A phenylalanine on a helix of the ribonuclease P protein component from Listeria monocytogenes sits at the heart of the site approached by this nanobody. All structures and binding outcomes described here come from computation, not measurement.

Target sequence: MKKKYRIKKNDDFQKVFRRGKSFANRQFVVYTLKQEGSNHFRIGLSVSKKIGNAVCRNRIKRYIRQSFHELESQINPENEYIIIARKPAANMDFHEVKKSLIHVLKVGRVLKQKPNNSK

Starting nanobody: QLQLVESGGGLVQPGGSLRLSCAASGFTFSEYLMAWVRQPHGKGLEYIATIDFDDDQKWYSDSVKGRFTISRDNAKNTLYLQMNSLKPEDTAMYYCAKTNTGGEPTPTFDYKGQGTQVTVSS

Co-folded model of the target and the binder:
């Protein structure tokens, strides 16, 4: 995932937490804020040390980034997201992560309807 | 019953330090992101620090970055704010706040305590 799609600055995280909305499923908590005029979304990730060692945490982050890359056409380009992994995500494979993210993004009403012949 | 009880506020001179505490009960403290929020008299709320589920990832507003430290002790169900190099502009009512983990989109923080007053004055 290209650097332009990543939230890096501490103040940008705080802006989403302060002004945004949150929603969750069992595996993820999502914080979102609409940034009017943005032409691409951004994501920030947090995977706690309680989830696992560095290898496990980096794998989960990679799966989340890849999931958002594959969902790019369905994600509103004006939105900022912070994705917080919960403990039940610790042992999930990529397909389980993507399925859970699709579910939680639908709970948050931030996922556009997919064309009917999806891959 | 859900409760957040802030303490540790008081009167302090500029350049001084205070440590705030927030005792939490009635929910599984370790499952929630927590924050410190302040309200200067007659002004809106300012979200100054947020902490993840454990004492790991932390986010600060520019107004307090480098001076304040948020922390938590999940074994004691307690949130802390260490405030150093206090300025008159830090005078406010300070609240701890609990995040929302519901299944519907809602504002990020859905509950705060009664607050503790911090006054920084000569």
């Amino acid at each position: 995932m290209k650097k332009k799609y990543r939230i890096k600055k501490n103040d940008d995280f705080q802006k989403v937490f302060r002004r945004g909305k949150s929603f969750a499923n069992r595996q993820f908590v999502v914080y979102t804020l609409k940034q009017e005029g943005s032409n691409h979304f951004r994501i920030g990730l947090s995977v706690s040390k309680k989830i696992g060692n560095a290898v496990c945490r980096n794998r989960i982050k990679r799966y989340i980034r890849q999931s958002f890359h594959e969902l790019e056409s369905q994600i509103n380009p004006e939105n900022e997201y912070i994705i917080i992994a919960r403990k039940p995500a610790a042992n999930m494979d990529f397909h389980e992560v993507k399925k859970s993210l699709i579910h939680v993004l639908k709970v948050g009403r931030v996922l556009k309807q997919k064309p009917n012949n999806s891959k | 019953q859900l409760q957040l009880v802030e303490s540790g506020g008081g009167l302090v001179q500029p350049g001084g330090s205070l440590r705030l505490s927030c005792a939490a009960s009635g929910f599984t403290f370790s499952e929630y992101l927590m924050a410190w929020v302040r309200q200067p008299h007659g002004k809106g709320l300012e979200y100054i620090a947020t902490i993840d589920f454990d004492d790991d990832q932390k986010w600060y507003s520019d107004s307090v970055k480098g001076r304040f430290t948020i922390s938590r002790d999940n074994a004691k169900n307690t949130l802390y704010l260490q405030m150093n190099s206090l300025k008159p502009e830090d005078t406010a009512m300070y609240y701890c706040a609990k995040t929302n983990t519901g299944g519907e989109p809602t504002p990020t923080f859905d509950y705060k305590g009664q607050g503790t007053q911090v006054t920084v004055s000569s």

That residue, target Phe17, is flanked by strands carrying Ser22, Tyr31, Ser46 and Ile84. Nanobody numbering is sequential, and each mutant is built on the incumbent, the best design so far.

## Isoleucine at 59

What happens on changing binder tryptophan 59 to isoleucine?

The mutant ranks far lower, and the starting design stays. The tryptophan lies against target Phe13, Gln14, Phe17 and Ser46, whereas with isoleucine the nanobody cannot be placed reliably. A small branched side chain probably cannot cover this broad patch.

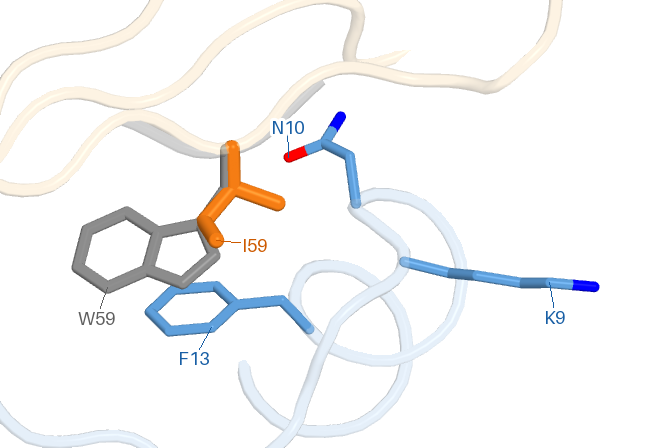
Tryptophan 59 to isoleucine, with the old binder overlaid on the new pose, shows the old side chain in gray, the new in orange and target Lys9, Asn10 and Phe13 in blue. Here and below, any dashes link polar atoms that lie close in one sampled model; the discussion ignores those that don't recur across predictions.

## Glutamine at 52

How does binder aspartate 52 to glutamine fare?

It is predicted to boost binding, and the mutant becomes the incumbent. Aspartate only grazes target Ser46, while glutamine hydrogen-bonds to it. A neutral amide, able to donate as well as accept hydrogen bonds, may suit this spot better than a charge.

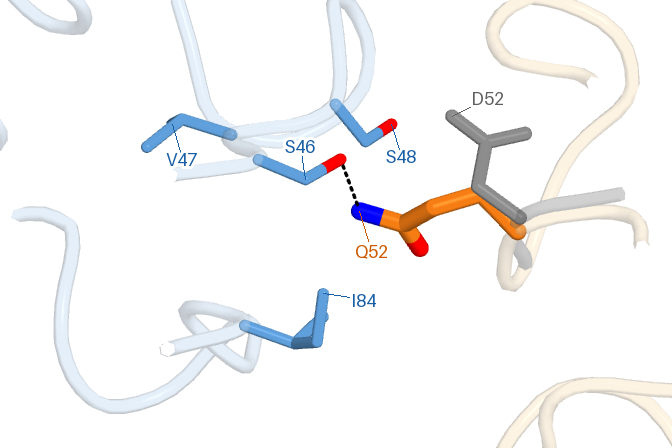
Aspartate 52 to glutamine is shown with target Ser46, Val47, Ser48 and Ile84.

## Lysine at 100

Does changing binder asparagine 100 to lysine matter?

The substitution is predicted to be harmless but brings no gain, so asparagine stays. Both residues bond to target Ser22 through their backbone, which may explain why the side chain makes little difference.

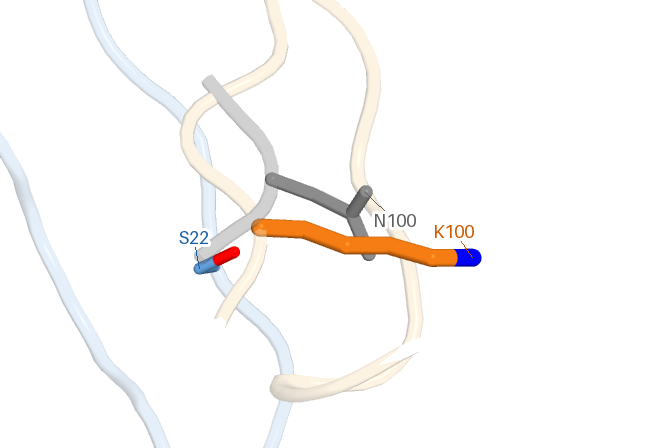
Asparagine 100 to lysine appears beside target Ser22.

## Leucine at 59

What comes of changing binder tryptophan 59 to leucine?

The calculation strongly disfavors it, and the incumbent stands. Tryptophan here touches target Asn10, Phe13, Gln14, Phe17 and Ser46, but the leucine mutant has no dependable modelled position. Hydrophobic character alone seems a poor substitute for the wide, flat ring.

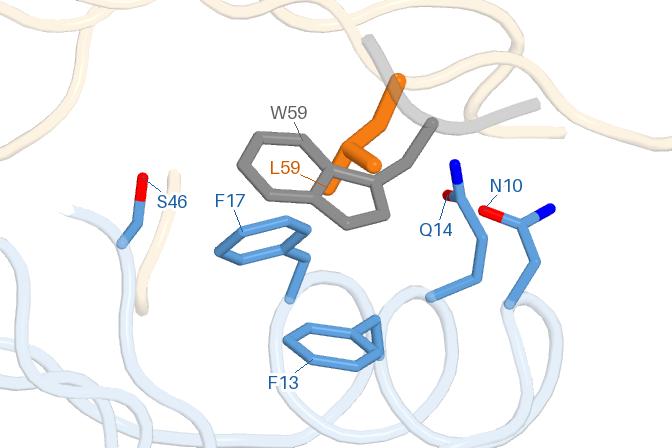
Tryptophan 59 to leucine is drawn among target Asn10, Phe13, Gln14, Phe17 and Ser46.

## Leucine at 52

Where does binder glutamine 52 to leucine rank?

It ranks lower, so glutamine is kept. Leucine trades the hydrogen bond to target Ser46 for contact with Ile84, and binder Leu33 and Thr50 lose their links to target Phe17 and Gln14, respectively. The new nonpolar contact apparently fails to repay those losses.

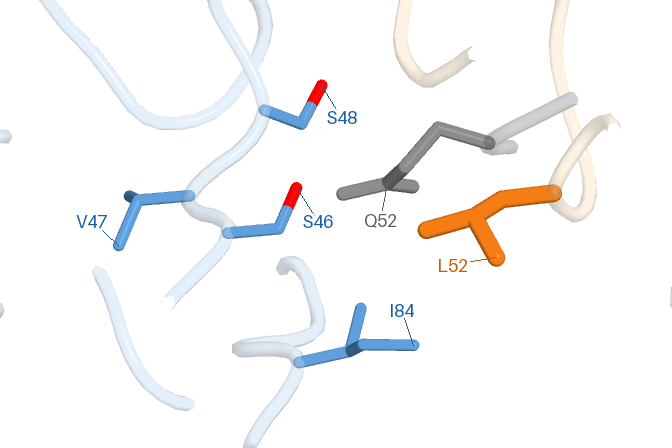
Glutamine 52 to leucine is seen near target Ser46, Ser48 and Ile84.

## Tyrosine at 105

What is the effect of binder proline 105 to tyrosine?

The ranking hardly moves, and proline stays. Proline rests on target Phe23 and Gly108, while tyrosine finds no lasting partner, and nearby hydrogen bonds to target Ser22 and Gly20 disappear. The contacts do not explain why this costs so little.

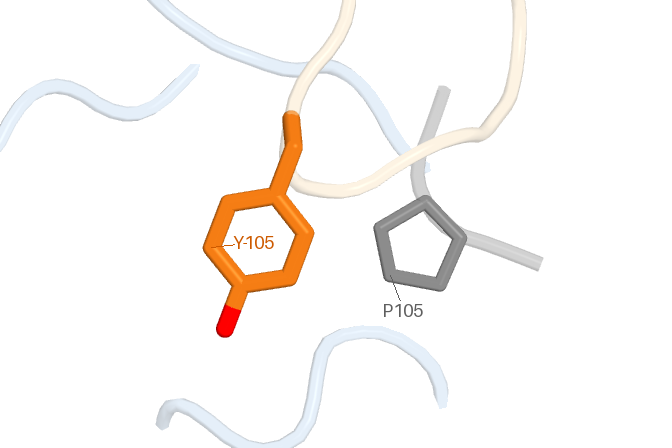
Proline 105 to tyrosine is shown with the old binder overlaid on the new pose and no target residue near enough to draw.

## Valine at 108

How does the design respond to binder threonine 108 to valine?

This substitution is expected to enhance affinity and is carried forward. Threonine hydrogen-bonds to the backbone of target Phe17 and Gly20. Valine, similar in shape but without the hydroxyl, gives up those bonds, keeps contact with target Phe17 and Tyr31, and also nestles against Gly20 and Lys21. A compact nonpolar group plausibly fits better beside the aromatic rings.

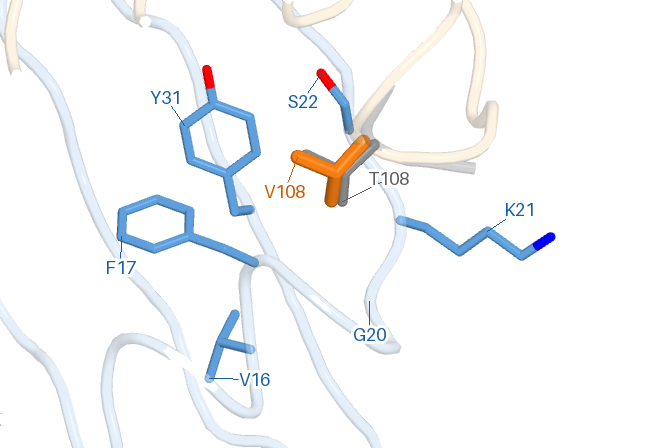
Threonine 108 to valine is pictured with target Phe17, Gly20, Lys21 and Tyr31.

## Positions 57 and 101

What do binder glutamine 57 to tyrosine and threonine 101 to asparagine do together?

The pair ranks about level with the incumbent and is not adopted. Glutamine only brushes target Ser46, whereas tyrosine lies against Ser46 and Val47 and bonds to the latter's backbone. Binder position 101 touches the target only lightly in either form. Added contacts need not improve predicted binding.

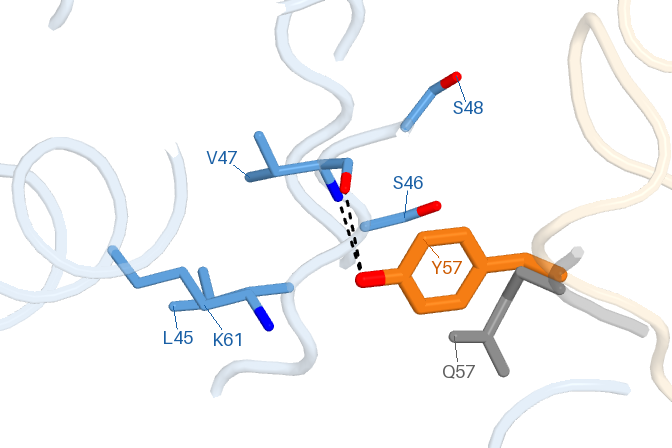
Glutamine 57 to tyrosine is shown near target Ser46, Val47 and Ser48.

## Asparagine at 52

What follows from changing binder glutamine 52 to asparagine?

Predicted binding is essentially unchanged, and glutamine remains. The shorter amide still hydrogen-bonds to target Ser46. Since aspartate and leucine both rank below glutamine, the neutral amide seems to matter more than its reach.

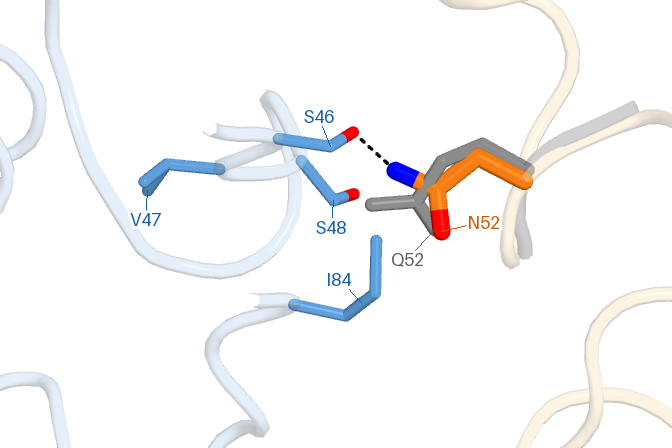
Glutamine 52 to asparagine appears with target Ser46, Ser48 and Ile84.

## Positions 103 and 106

How do binder glycine 103 to glutamate and threonine 106 to serine fare as a pair?

The calculation favors this mutant, making it the incumbent. Glutamate, like glycine, merely skims target Ala24 and Val107, now Phe23 too, and serine preserves the backbone pairing with target Ser22. Elsewhere, binder Ser30 gains hydrogen bonds to target Lys50, and binder Gln52 gains one to the backbone of target Ser46. The local contacts offer no clear cause, and neither substitution can be credited alone.

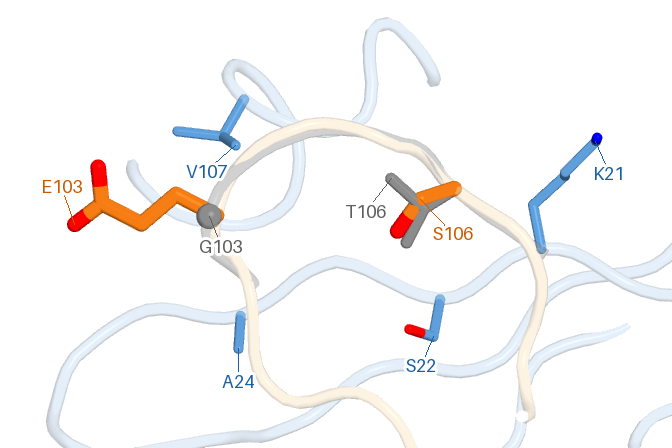
Glycine 103 to glutamate and threonine 106 to serine are drawn with target Lys21, Ser22, Ala24 and Val107.

## Glutamine at 59

What does binder tryptophan 59 to glutamine do?

It is predicted to diminish binding sharply, so tryptophan stays. Glutamine reaches target Asn10, Phe13 and Gln14 but loses the ring's contacts with Phe17 and Ser46. Along with the isoleucine and leucine results, this suggests that the patch needs a large aromatic surface.

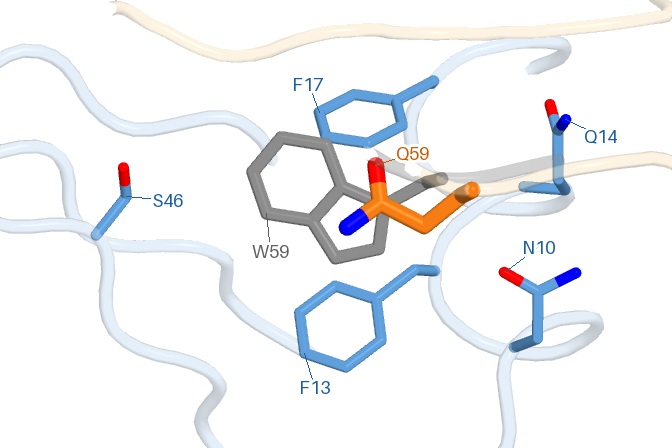
Tryptophan 59 to glutamine is seen among target Asn10, Phe13, Gln14, Phe17 and Ser46.

## Positions 104 and 108

Where does a mutant with binder glutamate 104 to tryptophan and valine 108 to leucine land?

It is expected to reduce affinity and is set aside. Tryptophan, like glutamate, makes only glancing contact around target Ser22 and Phe23. Leucine meets the same target residues as valine, while hydrogen bonds from binder Ser30 and Gln57 are lost. Leucine may be too bulky, but either substitution could be responsible.

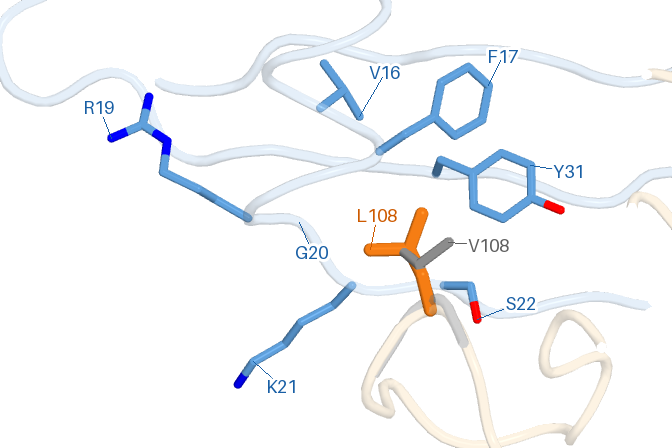
Valine 108 to leucine is shown beside target Phe17, Gly20, Lys21 and Tyr31.

## Positions 33 and 105

What results from combining binder leucine 33 to phenylalanine with proline 105 to glutamine?

The combination is predicted to be very harmful, and the incumbent holds. Phenylalanine keeps leucine's contacts with target Phe17, Tyr31 and Ile84 and adds Ser46, on which binder Gln52 loses part of its hold. The new glutamine stays against target Phe23 and bonds to the backbone of Gly108, where proline simply rests. Crowding near target Ser46 is possible, though the two effects cannot be separated.

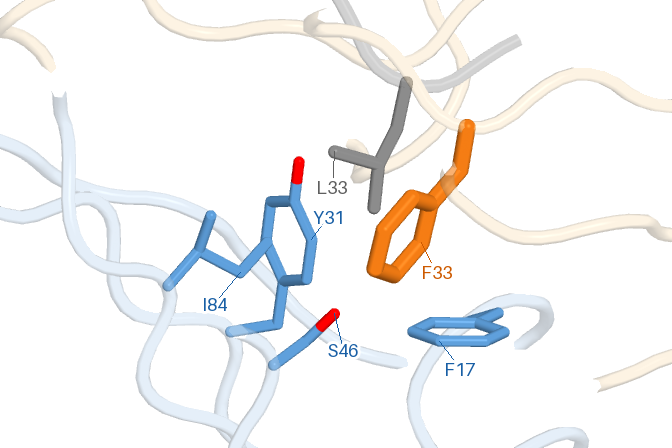
Leucine 33 to phenylalanine is pictured with target Phe17, Tyr31, Ser46 and Ile84.

## Serine at 105

How does binder proline 105 to serine compare with the incumbent?

It ranks far lower, and proline is retained. Serine leaves target Phe23 and Gly108 and scarcely reaches Lys21, while binder Ser30 loses its bonds to target Lys50. Yet tyrosine also gives up proline's contacts, in an earlier incumbent, at no evident cost, so that loss alone does not explain the drop.

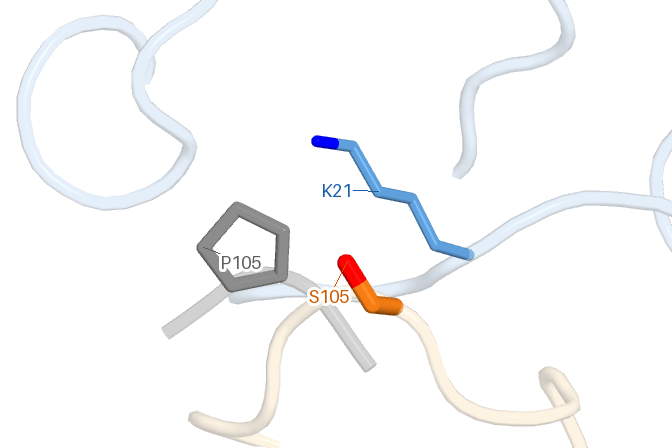
Proline 105 to serine appears near target Lys21, with the old binder overlaid on the new pose.

## What the target wants

The best design carries aspartate 52 to glutamine, glycine 103 to glutamate, threonine 106 to serine and threonine 108 to valine. It ranks far higher than the start, and its interface is modelled with confidence.

Its sequence: QLQLVESGGGLVQPGGSLRLSCAASGFTFSEYLMAWVRQPHGKGLEYIATIQFDDDQKWYSDSVKGRFTISRDNAKNTLYLQMNSLKPEDTAMYYCAKTNTGEEPSPVFDYKGQGTQVTVSS

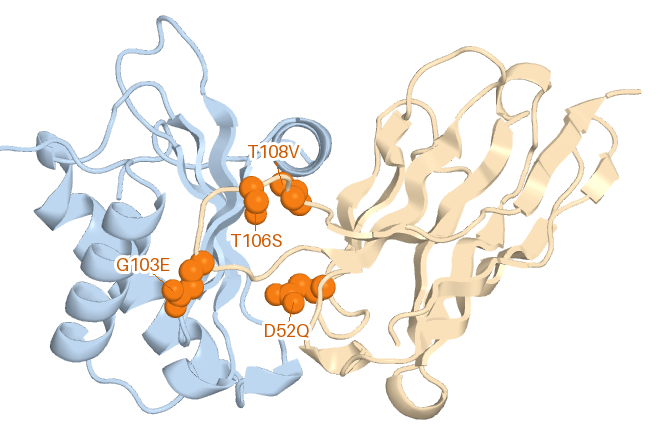
The whole complex shows the target in pale blue and the binder in pale orange, with side chains that differ from the start as orange spheres.

The predictions favor a largely nonpolar cover over target Phe17, with tryptophan at binder position 59 and a compact valine at 108, alongside Leu33 and Phe109. Beside this core, they favor a neutral amide at 52 that hydrogen-bonds to target Ser46. The binder's long loop meets target Ser22 and Ala24 through its backbone and tolerates lysine at 100, while its Glu103 and Ser106 are supported only as a pair.

The calculations argue against smaller side chains at 59, aspartate or leucine at 52, and serine at 105, where proline is the safest choice. They also disfavor binder Phe33 with Gln105, and Trp104 with Leu108, although neither pair reveals which member is at fault.